The target is a RidA family protein from an unclassified Streptomyces.

Target sequence: MSGGPVFTSGQGPLDPATNEMPADFAAQATRVLSNLVAVFEAAGSSKDRIVKCTCYLSDRKNFPEFNRVYREFFADCSPLPARTTVVAQLVREGVLVEIDAVAEV

Starting nanobody, numbered sequentially along the chain: EVQLVESGGGLVQPGGSLRLSCAASGRTFSKYFMGWFRQAPGQEREFVALIFFLGSVTDYSDSAKGRFTISRDNAKNTVYLQMNSLKPEDTGVYFCAADSSGTYKVDYWGQGTQVTVSS

Here is the predicted structure of the unmutated complex.
């Protein structure tokens, strides 16, 4: 262990190389989770070391689909990260989902 | 190790369809996000499609969305790309990809199958 947990800022659905984002919810959620893991990997962690995710949805109607994407994304992890999900007005236009998280190193 | 072998490429006219297959062998296929990437002459490999472990969640590039469909059959260790309404811009080598983290950083590549769309 290299000195305690790593915390991310909120990760949105933008492709970091192109600054584009998909329009549909499942694709946005996929990109957010992928961006999150990439940040942790750069910090010396990994997907299976994520312990907590705080998830922000723009519309509660997306929760069932979010739950499906999240659970399948982490299906190879045991245990799954602890999760809090809330509805919030997100700052950037078109963003449907944002996640911040904590991982061990 | 996972070995990936693509098939189904070929020459097709604009507007036509092709179905690519990727047979996987080796370690547990069901633990990988599977995907397709392509490389046109003089270009870098670009993302086309990704499918999650159980096959119920997919992601597509903007150029593929609405025309291409990724699917997987975990019992046969196979992933597919159904490509419809093909355009000359779709020409390239299509690579099957296995990704353990879902970050689009591919752990294993196939050798590729050529798709050529021209009249």
């Amino acid at each position: 262990m290299s000195g305690g947990p790593v915390f991310t800022s909120g990760q949105g659905p933008l492709d970091p190389a192109t600054n584009e984002m998909p329009a549909d919810f499942a694709a946005q959620a996929t990109r957010v989770l992928s961006n999150l893991v990439a940040v942790f990997e750069a910090a010396g962690s990994s997907k299976d070391r994520i312990v907590k995710c705080t998830c922000y949805l723009s519309d509660r109607k997306n929760f069932p689909e979010f739950n499906r994407v999240y659970r399948e994304f982490f299906a190879d992890c045991s245990p799954l990260p602890a999760r809090t999900t809330v509805v919030a007005q997100l700052v950037r236009e078109g963003v449907l989902v944002e996640i911040d998280a904590v991982a061990e190193v | 190790e996972v070995q990936l072998v693509e098939s189904g490429g070929g020459l097709v006219q604009p507007g036509g369809s092709l179905r690519l297959s990727c047979a996987a062998s080796g370690r547990t296929f069901s633990k990988y996000f599977m995907g397709w990437f392509r490389q046109a002459p003089g270009q870098e490999r670009e993302f086309v499609a990704l499918i999650f472990f159980l096959g119920s969640v997919t992601d597509y590039s903007d150029s593929a969305k609405g025309r291409f469909t990724i699917s997987r059959d975990n019992a046969k260790n196979t992933v597919y790309l159904q490509m419809n309404s093909l355009k000359p811009e779709d020409t390239g080598v299509y690579f099957c990809a296995a990704d353990s983290s879902g970050t689009y950083k591919v752990d294993y590549w196939g050798q590729g199958t050529q798709v050529t769309v021209s009249s």

All structures and effects described here are predictions from a model, and none has been checked by experiment.

## Round 1: F52T

The starting design is the first reference. Its F52, in CDR2, rests against the target's helical residues T30, V69, E72 and F73. If the binder takes on F52T, its complex with the target is predicted to form less readily. The variant has no reliable binding pose. Threonine is probably too short and polar to cover this largely nonpolar patch, and F52 stays.

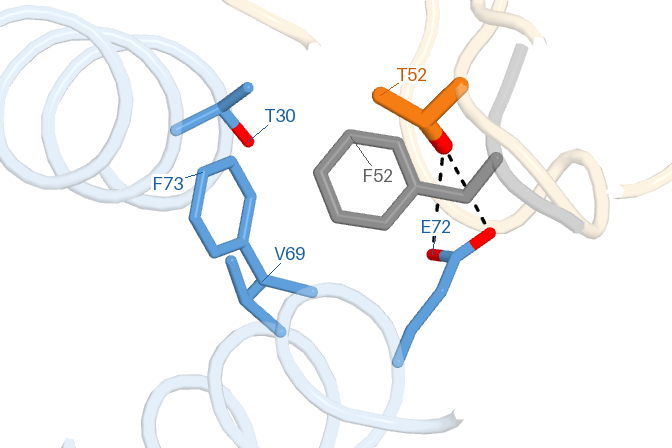
F52T beside target T30, V69, E72 and F73, with the old side chain gray, the new one orange and target residues blue. Here and below, any dashes link polar atoms that lie close in one sampled model; the text counts only contacts that most of the models share.

## Round 2: F53K/V57E/Y104E

Binder F53 lies against the target's loop residues A75 and D76, and V57 against R68, V69 and E72. In CDR3, Y104 touches target R31 and S34 and hydrogen-bonds to R31. Adding F53K/V57E/Y104E should make binding weaker, according to the model. No convincing pose emerges. Charging three contact positions may cost more in packing and lost hydration than ion pairs can repay, though their separate effects are unknown.

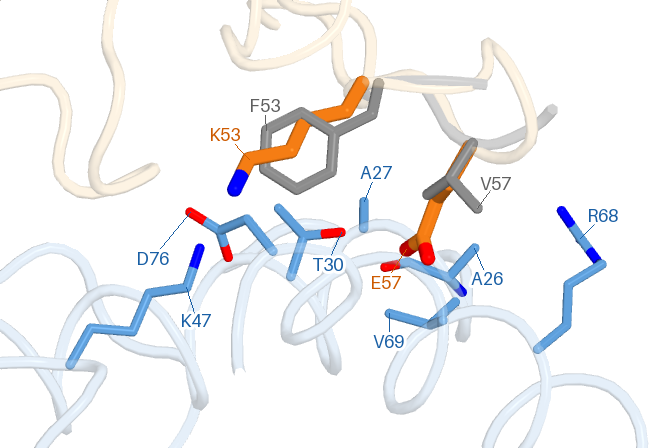
V57E and F53K, laid onto the reference pose, near target R68, V69 and D76.

## Round 3: F53W

Consider F53W, which enlarges the binder ring that meets target A75 and D76. It tends to worsen predicted binding, and the model cannot place the variant with confidence. Tryptophan keeps the aromatic character, so its extra bulk beside the target loop is a plausible cause. The reference is unchanged.

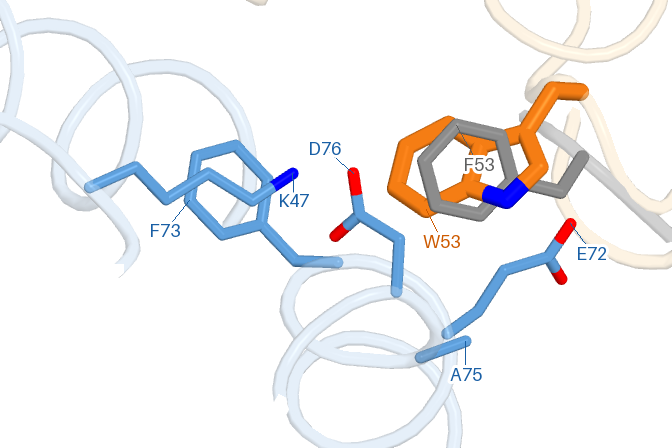
F53W with target F73, A75 and D76.

## Round 4: T103Y

Binder T103, in CDR3, touches V37 on a target helix. Here it is T103Y that is evaluated, and the result is a looser predicted binder than the reference. Its pose is uncertain. A long aromatic side chain may not fit where a compact threonine sits against the helix, and T103 is kept.

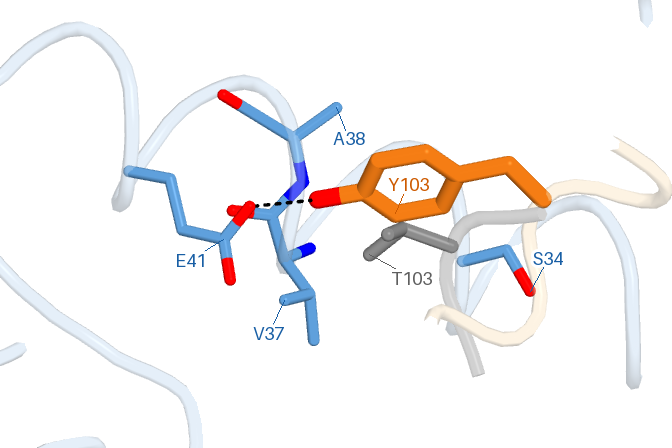
T103Y with target S34, V37, A38 and E41.

## Round 5: L54F/S100T/G102A

Binder L54 touches target E72 and makes a backbone hydrogen bond to it. S100 only grazes target K47 and D76, while G102 makes a backbone hydrogen bond with target S34. The L54F/S100T/G102A variant, modelled with the target, appears to be a weaker binder. It finds no dependable pose. Each substitution adds volume, and replacing glycine also restricts the backbone, but this round cannot tell which matters.

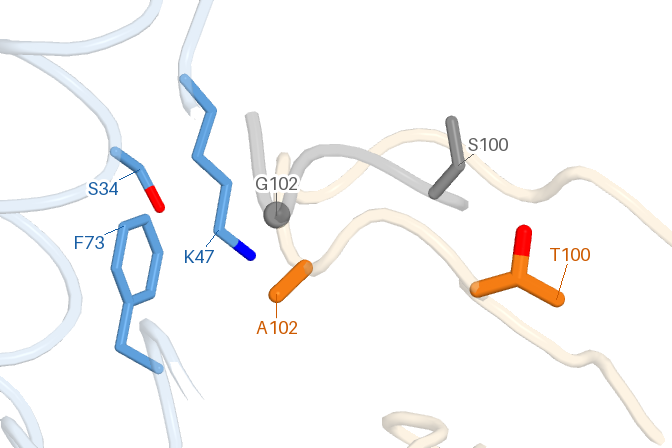
G102A and S100T with target S34, K47 and F73.

## Round 6: F52L/F53L/Y104R

Binder F52 covers target T30, V69, E72 and F73, F53 meets A75 and D76, and Y104 lies against R31 and S34. In this binder, F52L/F53L/Y104R greatly boosts predicted binding, and the variant becomes the reference.

L52 keeps target T30, E72 and F73 but lets go of V69, and L53 keeps A75 and D76. R104 still touches target S34 but brings its positive charge near R31. Elsewhere, binder S56 and V57 gain backbone hydrogen bonds to target E72, D59 settles against target A27, and K105 loses its salt bridge with target E41. The smaller leucines may let CDR2 sit more snugly, although no substitution can be credited alone.

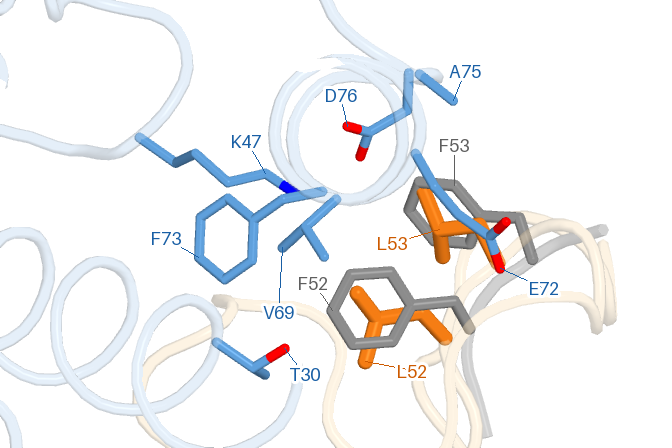
F52L and F53L with target T30, E72, F73, A75 and D76.

## Round 7: G55H

Binder G55 makes a backbone hydrogen bond to target E72. If the binder undergoes G55H, the complex is expected to form far less readily. No trustworthy pose remains. Glycine can take backbone angles that other residues resist and needs almost no room, so histidine probably distorts this stretch of CDR2 or crowds the target helix. G55 stays.

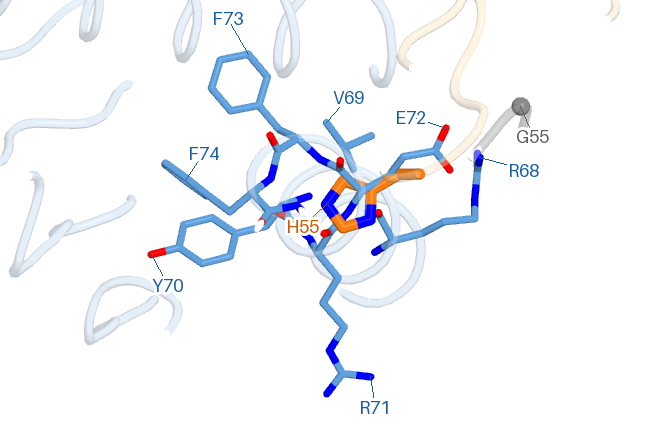
G55H, laid onto the reference pose, near target R71, E72 and F73.

## Round 8: R104L

Binder R104 touches target S34 and sits close to the like-charged R31. Adding R104L should make binding tighter in the model, and it is carried forward into the reference.

L104 lies against both target R31 and S34. Leucine likely helps by removing the repulsion and offering a nonpolar surface to the hydrocarbon stem of the target's arginine. The gain comes even though binder D59 loses its salt bridge with R31 and its packing against A27, and G102 loses its hydrogen bond with S34.

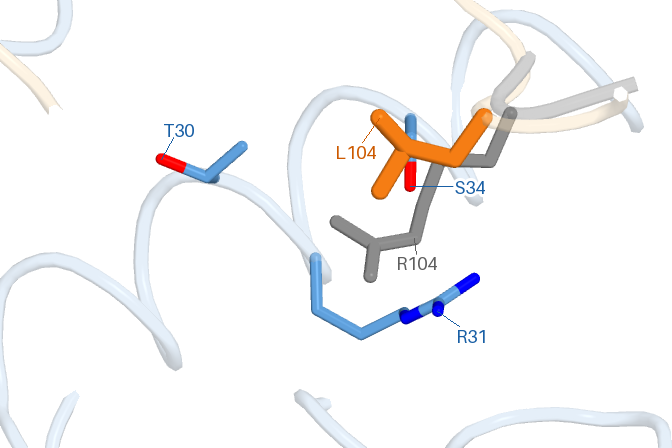
R104L with target T30, R31 and S34.

## Round 9: L54F

Consider L54F, now on its own, where the binder's leucine touches target E72 and A75 and makes a backbone hydrogen bond to E72. It tends to worsen computed binding, so L54 stays. F54 keeps the same contacts, and binder L53 even gains a backbone hydrogen bond to E72. The contacts do not explain the decline.

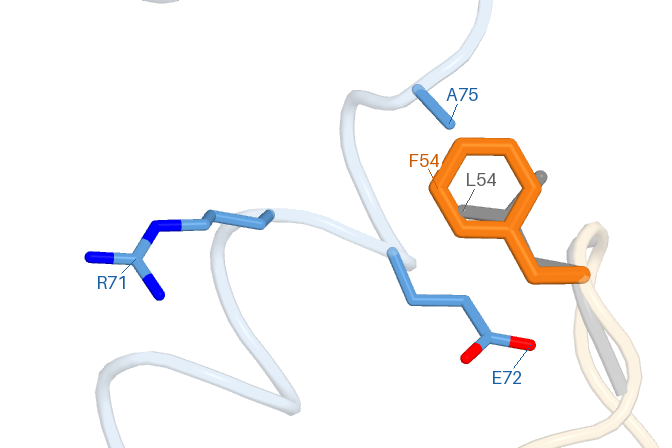
L54F with target R71, E72 and A75.

## Round 10: L52F/L53Y/T103D

Binder L52 rests on target T30, E72 and F73, L53 on A75 and D76, and T103 on V37 and A38. With L52F/L53Y/T103D, the result is predicted to be a much looser binder than the reference. It has no settled pose. The rings may crowd CDR2, and aspartate puts a charge against a nonpolar patch; either or both could be responsible.

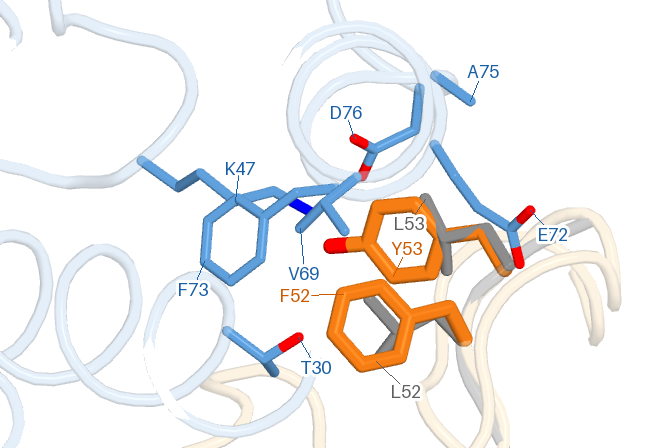
L53Y and L52F, laid onto the reference pose, near target T30, F73, A75 and D76.

## Round 11: K31N/S56Y/S101Y

Binder K31, in CDR1, touches target D76. S56 makes backbone hydrogen bonds to target R68 and E72 and also bonds to E72 through its side chain, while S101 brushes V37, E41 and K47. The K31N/S56Y/S101Y variant, modelled with the target, appears to be a far weaker binder. The model cannot seat it reliably. Swapping small serines for tyrosines may overfill the interface, but the lost lysine could also contribute.

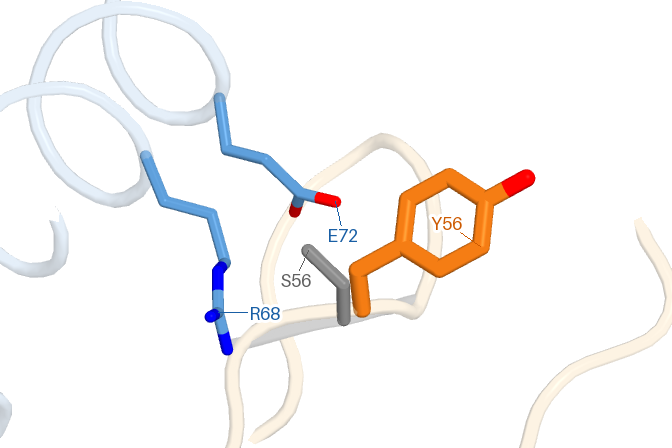
S56Y with target R68 and E72.

## Round 12: V57K

Binder V57 nestles against target R68, V69 and E72, with a backbone hydrogen bond to E72. In this binder, V57K sharply reduces predicted binding. No credible pose is found. Although target E72 is acidic, R68 is also close, and a long, charged lysine is probably a poor replacement for a compact nonpolar group beside V69. The reference keeps V57.

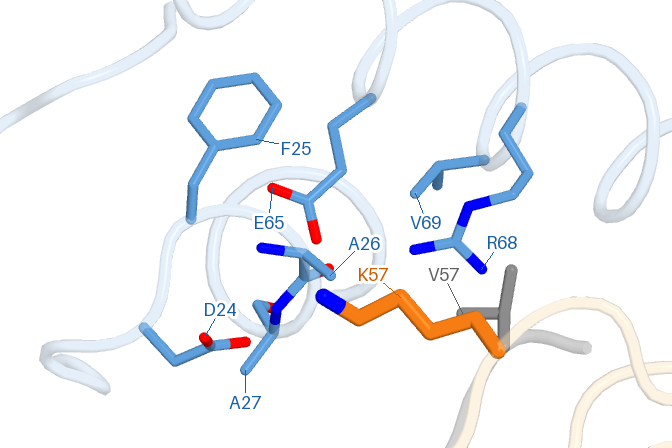
V57K, laid onto the reference pose, near target A26, R68 and V69.

## Round 13: L50A/S56A/L104K

Binder L50 just reaches target T30, S56 hydrogen-bonds to R68 and E72, and L104 covers R31 and S34. If the binder takes on L50A/S56A/L104K, the complex is predicted to form far less readily.

A50 has no lasting target contact. A56 keeps its backbone bonds but lacks the hydroxyl that bonded to E72, and K104 trades packing for a positive charge near target R31. Binder G102 regains its bond with S34, evidently without compensating. The lysine is a reasonable suspect given round 8, but all three substitutions give something up.

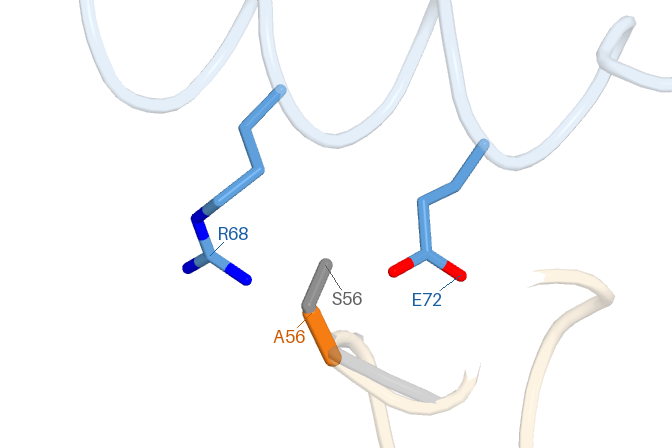
S56A with target R68 and E72.

## Round 14: D59V

Binder D59, in CDR2, has had no salt bridge since round 8 and now only skims target A27. Adding D59V is expected to make binding tighter, and the variant becomes the reference. V59 packs against A27. A small nonpolar side chain likely suits the alanine's methyl group better than a carboxylate with no partner on the target.

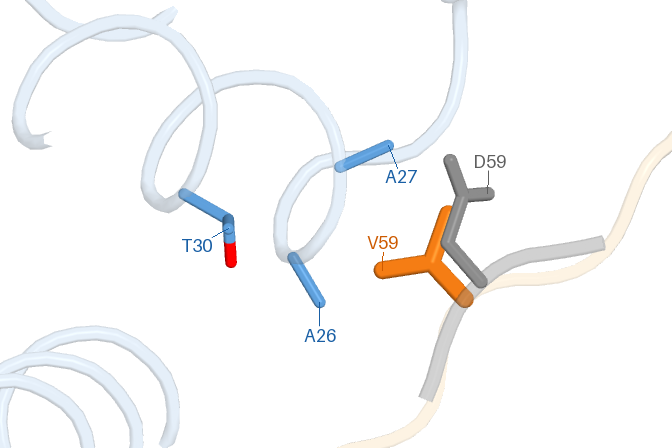
D59V with target A26, A27 and T30.

## Round 15: L54Y

Consider L54Y, at the binder leucine that touches target E72 and A75 and bonds to E72 through its backbone. It tends to worsen predicted binding, and L54 is retained. Y54 preserves all those contacts, so they offer no explanation. Together with round 9, the result suggests that this position prefers leucine to an aromatic ring.

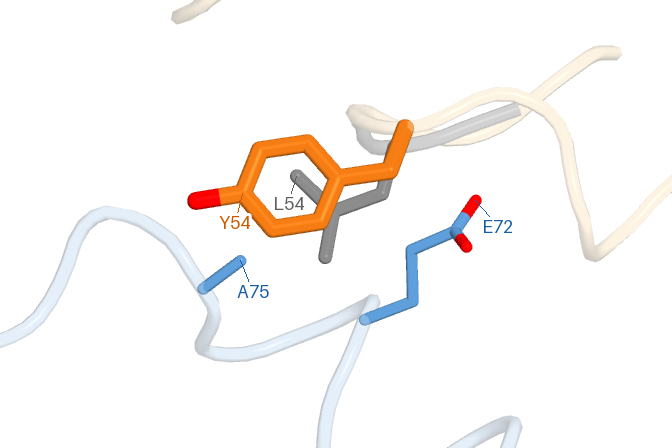
L54Y with target E72 and A75.

## Round 16: L52R

Binder L52 sits against target T30, E72 and F73. When it is L52R that is evaluated, the model gives a much looser binder than the reference. The pose becomes unreliable. Arginine could in principle pair with E72, but confining its charge beside F73 probably costs too much. As with threonine in round 1, a polar replacement fares poorly, and L52 stays.

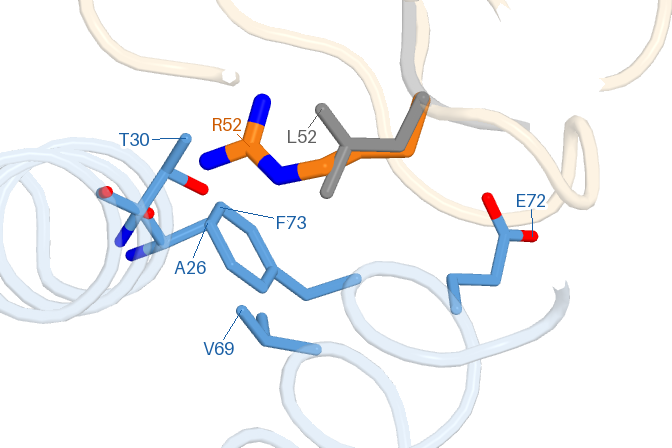
L52R, laid onto the reference pose, near target T30, V69, E72 and F73.

## Round 17: L52F/L53P/L104Y

Binder L52 contacts target T30, E72 and F73, L53 contacts A75 and D76, and L104 now spans T30, R31 and S34. The L52F/L53P/L104Y variant, modelled with the target, appears to be a weaker binder, leaving the reference unchanged.

F52 adds target V69 and Y104 keeps the leucine's partners, but P53 leaves A75 and D76 and hardly reaches E72. Binder L54 loses target A75, and T103 loses A38. New polar links join binder D62, K65 and S101 to target A23, D24 and K47, respectively. The lost packing may outweigh them, though no substitution is isolated.

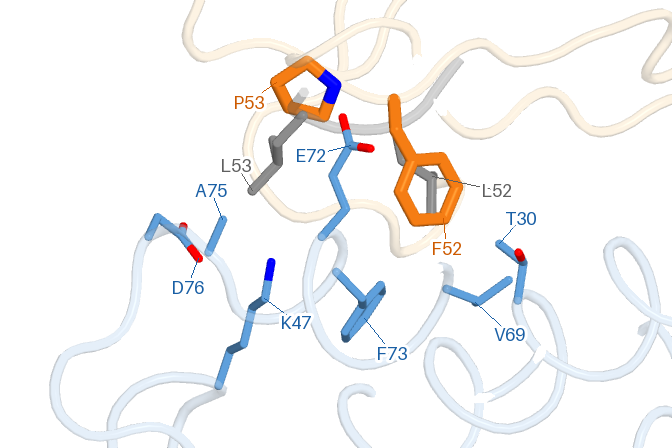
L52F and L53P with target V69, E72, F73, A75 and D76.

## Round 18: L52I/V57F/T58F

Binder L52 lies on target T30, E72 and F73, V57 lies on R68, V69 and E72, and T58 makes only glancing contact with A26. In this binder, L52I/V57F/T58F strongly reduces predicted binding. No well-defined pose results. All three replacements are nonpolar, which suggests that shape matters too: isoleucine branches nearer the backbone than leucine, and the phenylalanines need more room. Their individual effects are unresolved.

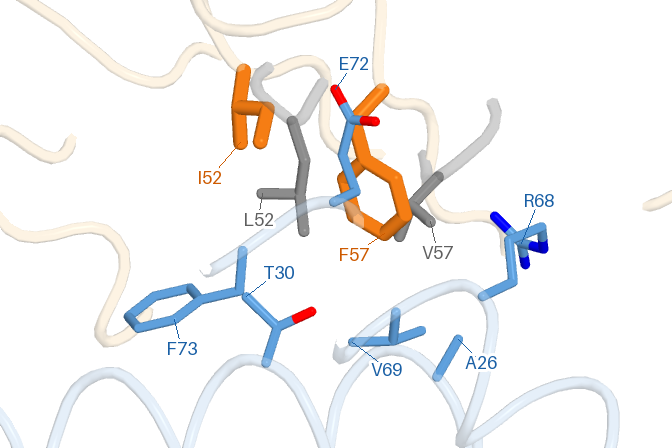
V57F and L52I with target T30, R68, V69, E72 and F73.

## What the predictions favor

The best design is the reference from round 14, carrying F52L/F53L/D59V/Y104L. It is predicted to bind far better than the start, with a confidently modelled interface.

Final sequence: EVQLVESGGGLVQPGGSLRLSCAASGRTFSKYFMGWFRQAPGQEREFVALILLLGSVTVYSDSAKGRFTISRDNAKNTVYLQMNSLKPEDTGVYFCAADSSGTLKVDYWGQGTQVTVSS

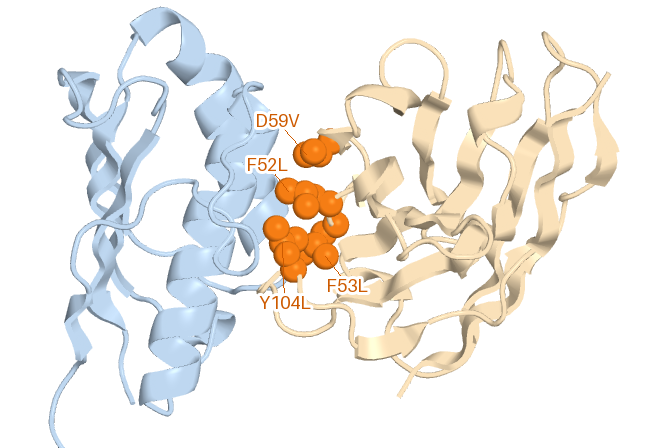
The final complex, with the target pale blue, the binder pale orange and side chains that differ from the start as orange spheres.

The predictions favor a compact, largely nonpolar CDR2 fitted around target E72 and F73. Binder L52 covers T30, E72 and F73, with F33 also touching F73, while L53 and L54 reach the loop at A75. Target E72 takes backbone hydrogen bonds from binder L54, G55 and S56, plus a bond from the serine's hydroxyl. Keeping glycine at 55 and serine at 56 is favored, though the serine was never changed alone.

Valine suits binder position 57, against target R68 and V69, and position 59, against A27. In CDR3, the small T103 fits target V37 and A38, and the uncharged L104 lies along T30, R31 and S34.

The predictions argue against polar side chains at binder position 52, large rings at 53, 54, 55 and 103, and positive charge at 57 or 104. They also favor close nonpolar fit over added salt bridges, since the best design has shed both of those it started with.